The target was a large polyvalent protein-associated domain-containing protein from Bacteroides.

Target sequence: MNKMTKNNIAMINREPGFRYRLLSRLQSDCDYYLGNGNRCKKHLWAGDEQEQINLMIELHNSFGPDKKPEWLTMDEILEYRNKMVATT

Starting nanobody, numbered sequentially along the chain: QVKLEESGGGLVQAGGSLRLSCAASGSISSNDDMGWFRQAPGKEREFVADIRLGTGYTYYADSVKGRFTIYRDNYKNTVYLQMNSLKPEDTAVYYCNALQKSGAAAYWGQGTQVTVSS

A model of the two together, with the target as the first chain:
């Protein structure tokens, strides 16, 4: 069962402008991590690959269909997950 | 508390250029970001560009890559957005933004109108 953390609950309840802004930062962190950041998780907002992606998914899901970010799709978030989170 | 003041917006013909400025006052640290969002009529606020203040790492929305450049002046605590090859679809109110990681706080400017005529 995939439980939402207290921190993530707090973040998805912030006003929309903040949520859009945080989502863009999480995305740029992922790009840095995969590029010049050399997969160092200390550069991620959440400090952990799985926690970073979970927060991105939860933020994206917090917007209704007509309010989704214009610049970022769920498919793109899942592609970050594929590249950043190890499979067992 | 961070205060942001934008300038540089205006009316320009398609293919033209503008430079936006955003001066920050208050506490800004190396782990914080400054950047730009825009909002066109009938749309939600859209990410445009971002710079991490400590590293200088820049990030751009796909729709502006190769045309827009974000950079900073460390001495003036100011961030710039150079917008080249402007298109009518770039017409929007452009908002400067700062995101502080400590305390998870976002700050917004009042916005500056950019209008690109065909």
């Amino acid at each position: 069962m995939n439980k939402m953390t207290k921190n993530n609950i707090a973040m998805i309840n912030r006003e929309p402008g903040f949520r859009y802004r945080l989502l863009s930062r999480l995305q740029s962190d992922c790009d840095y991590y995969l590029g010049n950041g050399n997969r160092c998780k200390k550069h991620l907002w959440a400090g952990d690959e799985q926690e970073q992606i979970n927060l991105m998914i939860e933020l994206h899901n917090s917007f209704g269909p007509d309010k989704k970010p214009e610049w970022l799709t769920m498919d793109e978030i899942l592609e970050y997950r594929n590249k950043m989170v190890a499979t067992t | 508390q961070v205060k942001l003041e934008e300038s540089g917006g205006g009316l320009v013909q398609a293919g033209g250029s503008l430079r936006l400025s955003c001066a920050a006052s208050g506490s800004i640290s190396s782990n914080d970001d400054m950047g730009w969002f825009r909002q066109a009529p009938g749309k939600e606020r859209e990410f445009v560009a971002d710079i991490r203040l400590g590293t200088g790492y820049t990030y751009y929305a796909d729709s502006v890559k190769g045309r827009f450049t974000i950079y900073r002046d460390n001495y003036k605590n100011t961030v710039y957005l150079q917008m080249n090859s402007l298109k009518p679809e770039d017409t929007a109110v452009y908002y400067c933004n700062a995101l502080q990681k400590s305390g998870a706080a976002a700050y917004w400017g009042q916005g500056t109108q950019v209008t690109v005529s065909s």

All structures and binding outcomes here were predicted by computation, and none was measured.

The first variant changed D to Q at position 33, in the binder's CDR1, where the aspartate formed salt bridges with target R21 and R25. It was predicted to bind worse, and the starting design remained the parent. The glutamine hydrogen-bonded to target R21 and S28, but a neutral amide probably could not replace a negative charge beside these arginines.

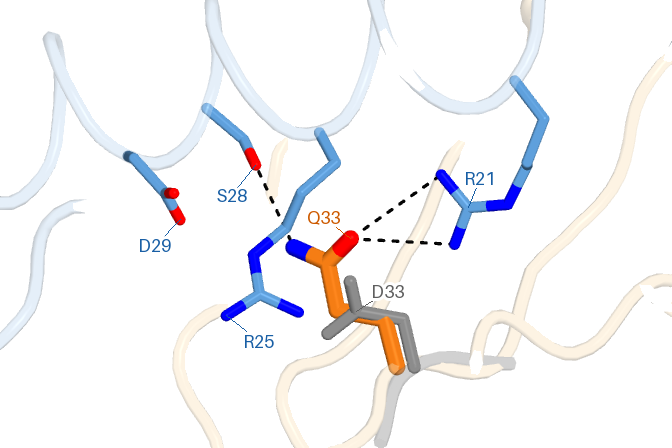
D to Q at position 33 near target R21, R25, S28 and D29, with the old side chain gray, the new one orange and target residues blue. The close-ups each come from a single predicted structure, whose polar contacts are dashed; the text counts only contacts that most of the models share.

Next came N to I at position 31 with D to S at position 33. Binder N31 had a backbone hydrogen bond to target R25, close to the salt bridges of D33. The pair was predicted to bind far worse, with no reliable placement on the target. Losing the charge was a plausible cause, though the edits were not separated.

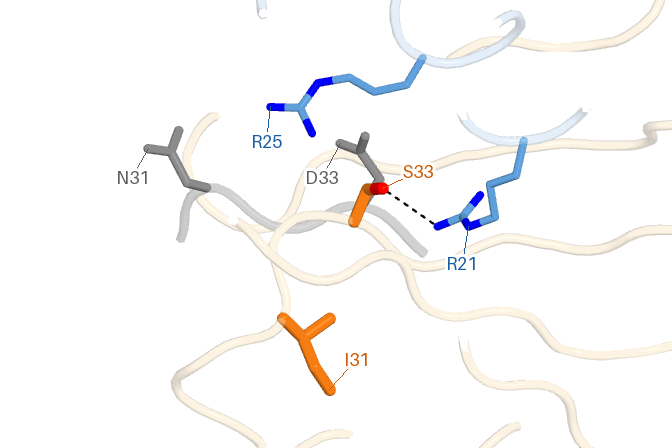
D to S at position 33 and N to I at position 31, with target R21 and R25.

In CDR3, L to A at position 99 was combined with A to R at position 104. The leucine lay against target R21, R25 and W45, while the alanine touched F18 and W45 and hydrogen-bonded through its backbone to R14. Predicted binding was far worse, and the model found no convincing complex. The edits may have removed useful packing while adding positive charge to an arginine-rich surface.

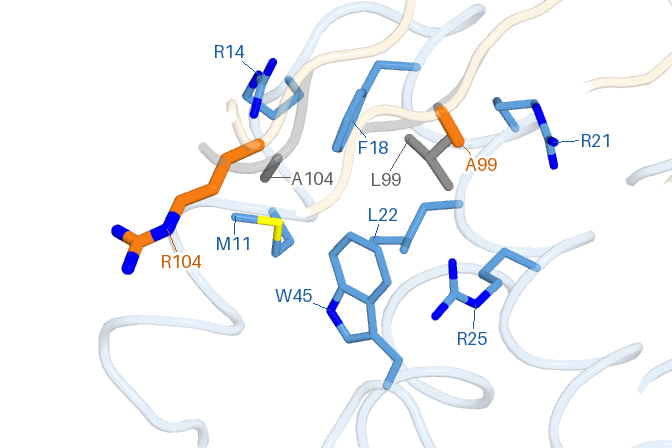
A to R at position 104 and L to A at position 99, overlaid on the parent's pose near target R14, F18, R21, R25 and W45.

Another variant carried Y to K at position 59, L to Q at position 99 and Q to V at position 100. Binder Y59, in CDR2, hydrogen-bonded to target Q27 and D31; L99 lay against R21, R25 and W45; and Q100 only grazed W45. This variant was predicted to bind far worse and could not be placed with confidence. Giving up both the ring and the leucine probably cost packing.

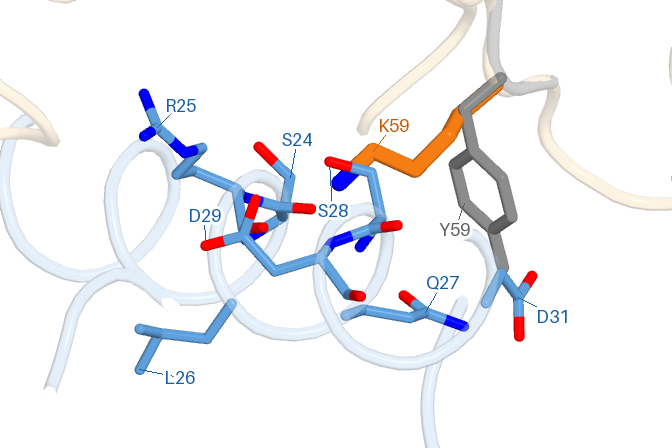
Y to K at position 59, overlaid on the parent's pose near target S24, Q27, S28 and D31.

N to E at position 97 was then paired with L to F at position 99. Both original side chains rested on target R21, the asparagine also hydrogen-bonding to it. The result was predicted to bind far worse, and its position was uncertain. Glutamate might seem suited to an arginine, but binder D33 and D50 already paired with R21, and either larger side chain could have crowded the site.

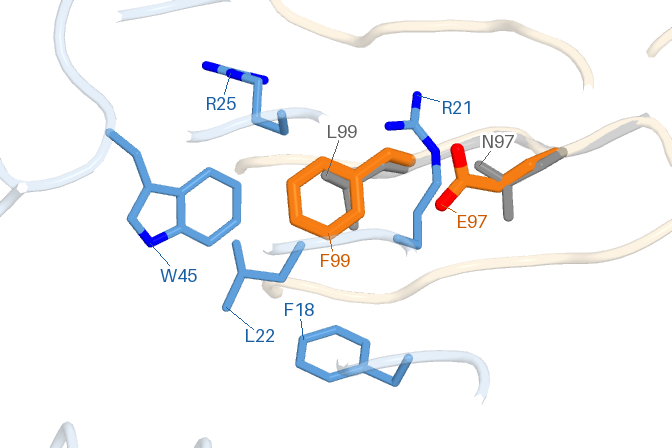
L to F at position 99 and N to E at position 97, overlaid on the parent's pose near target F18, R21, R25 and W45.

Y to G at position 57 removed a CDR2 ring that lay against target Y32 and hydrogen-bonded to its backbone. The variant was predicted to bind worse. Glycine made no lasting contact, suggesting that the tyrosine helped hold this edge of the interface.

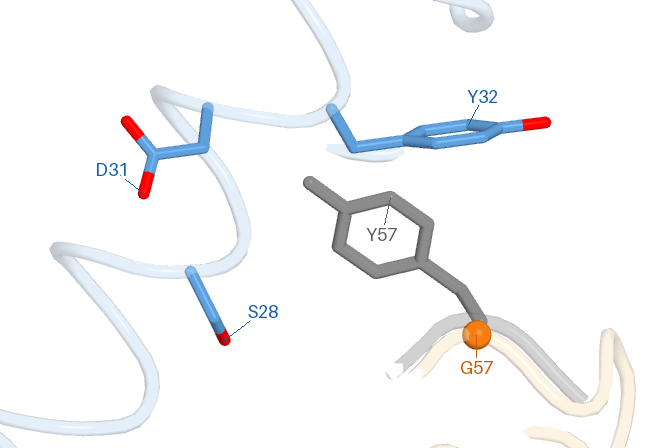
Y to G at position 57, with target S28, D31 and Y32.

G to L at position 103 altered a CDR3 residue with no persistent target contact. This variant was predicted to bind better and became the parent. The leucine made no such contact either, and binder A104 lost its packing on target W45, so the contacts did not explain the gain. Replacing glycine may have restricted the loop's flexibility.

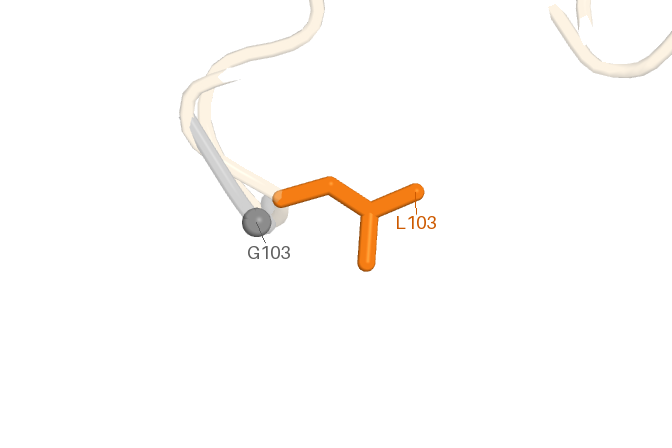
G to L at position 103, with no target residue close enough to be drawn.

On that parent, Q to E at position 100 accompanied A to V at position 106. The glutamine brushed target W45, and the alanine sat against F18 and R21. Together the edits were predicted to bind better, and both were carried forward. Valine kept the same partners, perhaps filling the space more fully. The glutamate had no steady contact but might have complemented the nearby positive charge. Neither could be credited alone.

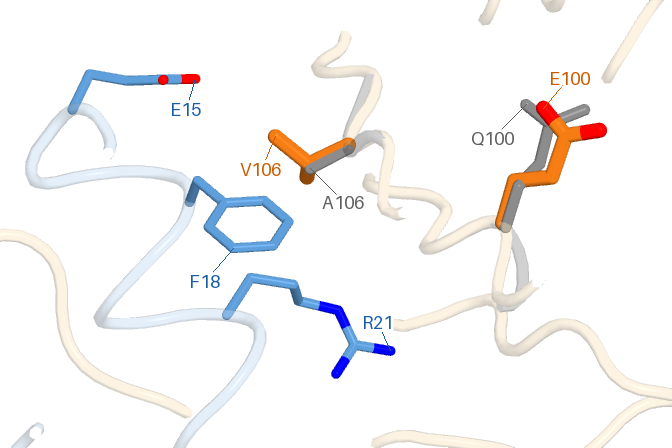
A to V at position 106 and Q to E at position 100, with target E15, F18 and R21.

The next variant combined S to G at position 30 with A to L at position 104. The CDR1 serine made no regular contact, while the alanine touched target F18 and hydrogen-bonded through its backbone to R14. It was predicted to bind worse and was set aside. Leucine kept the hydrogen bond and exchanged F18 for W45, and the glycine stayed clear of the target. These contacts gave no clear reason for the decline.

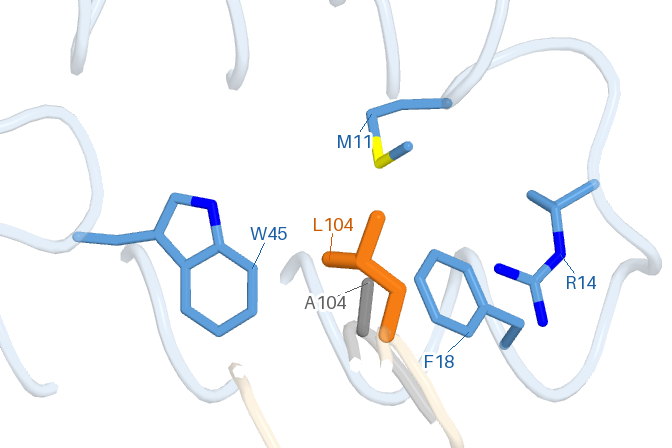
A to L at position 104, with target M11, R14, F18 and W45.

Y to W at position 57, Y to R at position 59 and K to R at position 101 followed. In this parent, binder Y57 hydrogen-bonded to target D31 and lay against Y32, Y59 hydrogen-bonded to Q27 and Y80, and K101 rested on W45 near the like charge of R25. The combination was predicted to bind far worse. W57 kept Y32 but lost D31, R59 gained hydrogen bonds to S24 but lost Y80 and D31, and R101 remained near R25. Binder framework residue F37 also lost its packing on target S24 and W71, so the edits may have disturbed the wider fit.

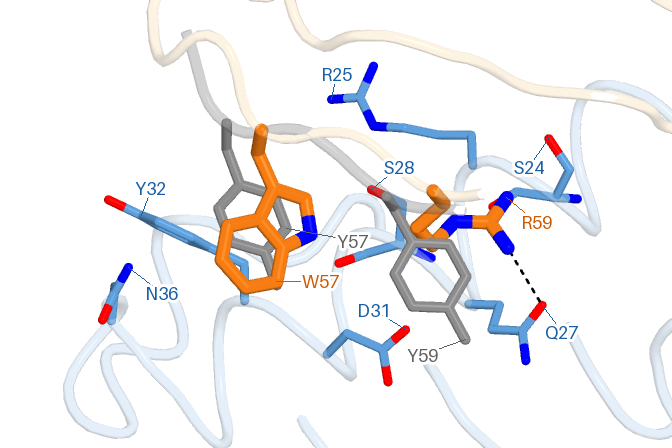
Y to R at position 59 and Y to W at position 57, with target S24, Q27, S28, D31 and Y32.

D to N at position 33 was tried with Y to F at position 57 and L to Y at position 99. The original residues supplied, respectively, salt bridges to target R21 and R25, a hydrogen bond to D31, and packing among R21, L22, R25 and W45. The prediction was for far worse binding, without a dependable pose. The lost charge, missing hydroxyl and added bulk could each have contributed.

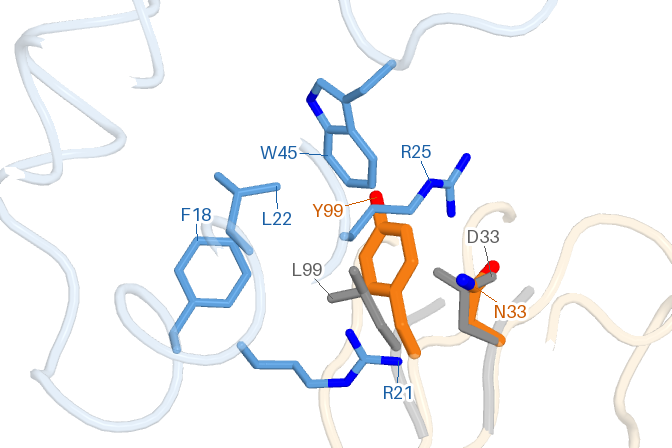
L to Y at position 99 and D to N at position 33, overlaid on the parent's pose near target R21, L22, R25 and W45.

A related variant had D to Y at position 33, R to K at position 52 and Y to F at position 57. Binder R52, in CDR2, lay along target R25 and formed a salt bridge with D29; D33 paired with R21 and R25, and Y57 contacted D31 and Y32. It was predicted to bind far worse, with no trustworthy complex. Lysine preserved one charge, but a bulky neutral ring probably suited the arginines poorly.

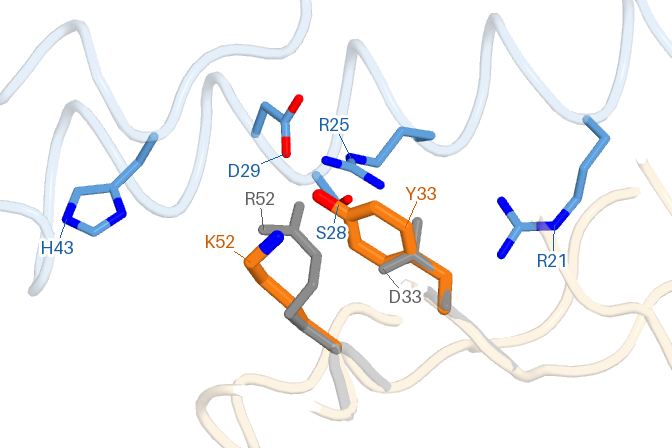
D to Y at position 33 and R to K at position 52, overlaid on the parent's pose near target R21, R25 and D29.

R to I at position 52 was made alone, replacing the side chain that paired with target D29 while lying near the like charge of R25. This single edit was predicted to bind far worse and left the binder without a clear placement. The arginine's salt bridge and long packing surface apparently outweighed any repulsion.

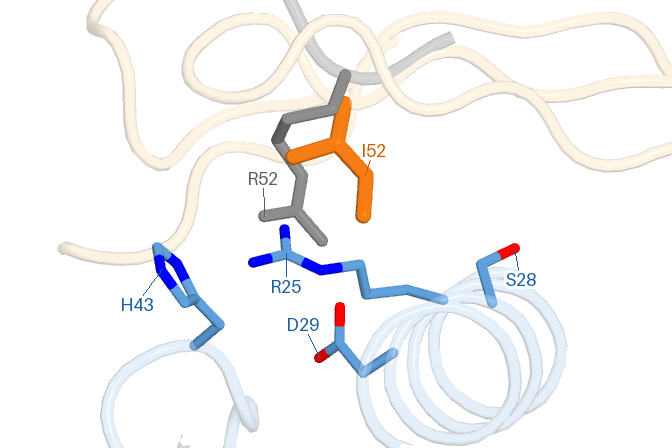
R to I at position 52, with target R25, S28, D29 and H43.

A to I at position 104 enlarged the residue that touched target F18 and made a backbone hydrogen bond to R14. Predicted binding was essentially unchanged, and the parent was retained. Isoleucine reached target M11, F18 and W45 but lost the hydrogen bond, so the two effects may have cancelled.

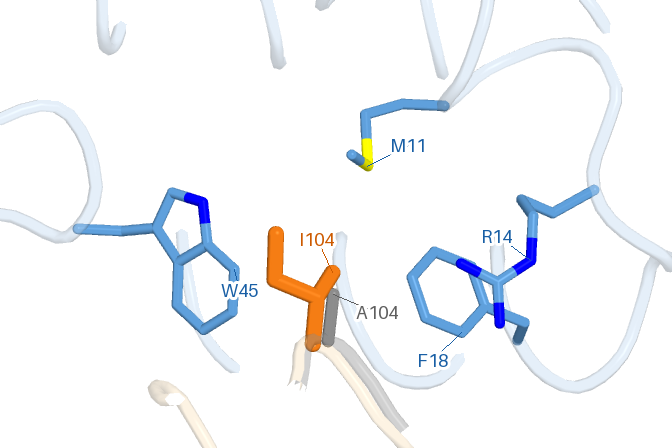
A to I at position 104, with target M11, R14, F18 and W45.

R to Q at position 52, Y to L at position 57 and L to H at position 99 were introduced together. They replaced the binder's partners for target D29, for D31 and Y32, and for the patch around W45. The variant was predicted to bind far worse, and no reliable pose emerged. Losing the salt bridge might have sufficed, although the other edits also altered contacting residues.

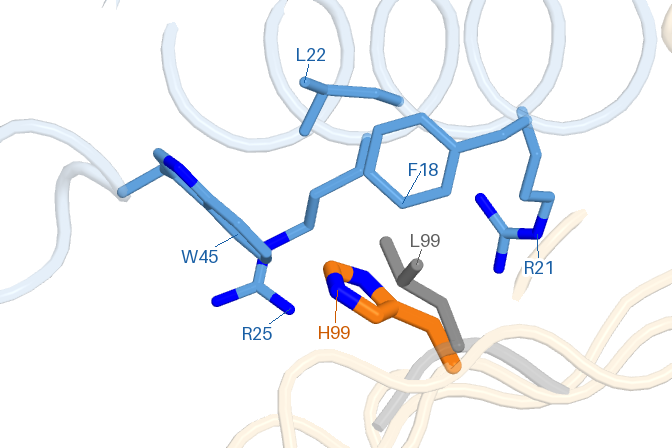
L to H at position 99, overlaid on the parent's pose near target R21, L22, R25 and W45.

S to G at position 30 and A to L at position 104 returned, now with N to I at position 31. In the parent, S30 made no regular contact, N31 had a backbone hydrogen bond to target R25, and A104 contacted R14 and F18. This variant was predicted to bind better and became the parent. L104 again contacted R14 and W45, neither CDR1 residue held the target, and binder K101 was no longer close to R25. Only the isoleucine distinguished it from the earlier pair, so that edit made the difference in this setting, perhaps by shifting the loops and easing repulsion.

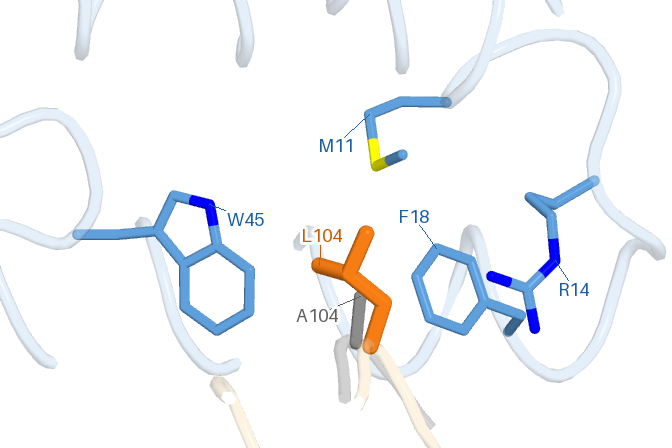
A to L at position 104, with target M11, R14, F18 and W45.

R to Y at position 52 was next combined with L to A at position 104. The arginine paired with target D29 and lay along R25, while the leucine contacted R14 and W45. The pair was predicted to bind far worse. The tyrosine hydrogen-bonded to target E15 instead, and the alanine only skimmed R25. Such different partners suggested that the binder had shifted, plausibly after losing its salt bridge.

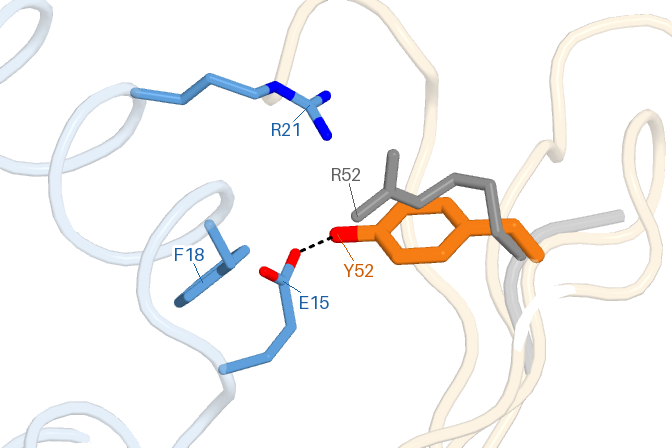
R to Y at position 52, with the parent overlaid on the new pose near target E15, F18 and R21.

A further variant carried Y to W at position 57, Y to D at position 59 and K to Y at position 101. The tyrosines hydrogen-bonded to target D31, Q27 and Y80, and the lysine to the backbone of W45. It was predicted to bind far worse. W57 and Y101 still packed on target Y32 and W45, respectively, but lost their hydrogen bonds. D59 gained one to S28 while placing a negative charge beside D31, a likely added penalty.

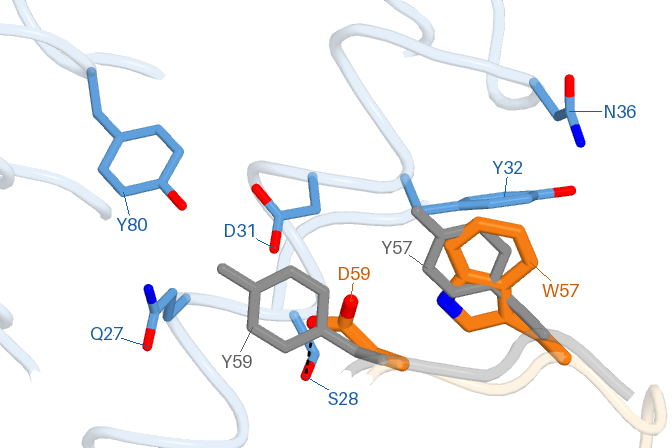
Y to D at position 59 and Y to W at position 57, with target Q27, S28, D31, Y32 and Y80.

M to L at position 34 came with Y to P at position 57. The CDR1 methionine scarcely reached target R21, whereas the tyrosine contacted D31 and Y32. These edits were predicted to bind worse and were not kept. Neither new residue made a lasting contact, and binder Y59 gained target Y32 while losing Q27. As with glycine at position 57, the missing tyrosine was a likely cause.

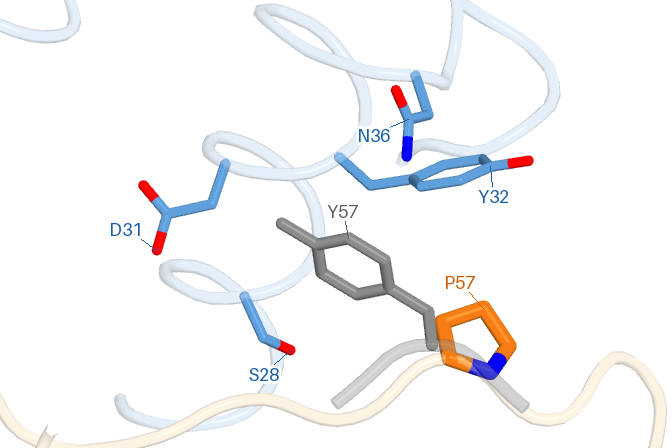
Y to P at position 57, with target S28, D31, Y32 and N36.

The best design overall was therefore the last parent, predicted to bind far better than the starting nanobody, with a confidently modelled interface. It carried S to G at position 30, N to I at position 31, Q to E at position 100, G to L at position 103, A to L at position 104 and A to V at position 106.

Final sequence: QVKLEESGGGLVQAGGSLRLSCAASGSISGIDDMGWFRQAPGKEREFVADIRLGTGYTYYADSVKGRFTIYRDNYKNTVYLQMNSLKPEDTAVYYCNALEKSLLAVYWGQGTQVTVSS

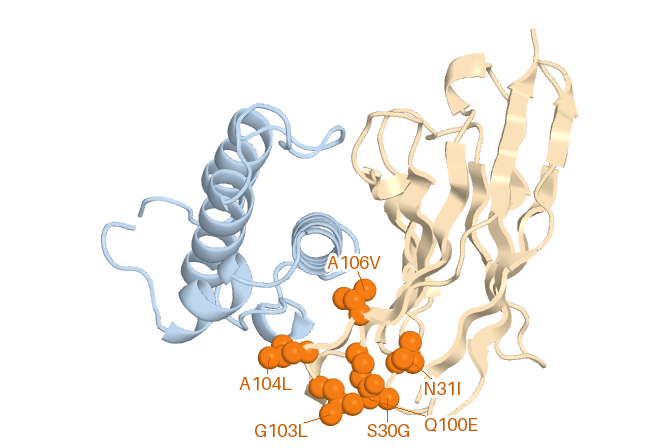
The final complex, with the target pale blue, the binder pale orange and side chains that differ from the start shown as orange spheres.

The predictions favored a binder that matched the charges on the target's central helix: aspartates at positions 33 and 50 facing R21, the former also reaching R25, and arginine at position 52 facing D29. They favored tyrosines at positions 57 and 59, combining packing with hydrogen bonds around target Q27, D31, Y32 and Y80. Leucine at position 99 lay among target R21, R25 and W45, and every variant replacing it fared poorly, though always with other edits present. Binder framework residues F37, F47 and W108 supplied aromatic packing and E44 paired with target K67, but these, like D50, were never varied.

The predicted gains came at the margins, with aliphatic side chains at binder positions 31, 103, 104 and 106, some of which held no contact and whose benefit could depend on accompanying edits. The predictions argued against neutralizing position 33, replacing the arginine at position 52 or stripping the ring from position 57, and, less directly, against bulky or polar residues at position 99 and a charge at position 59.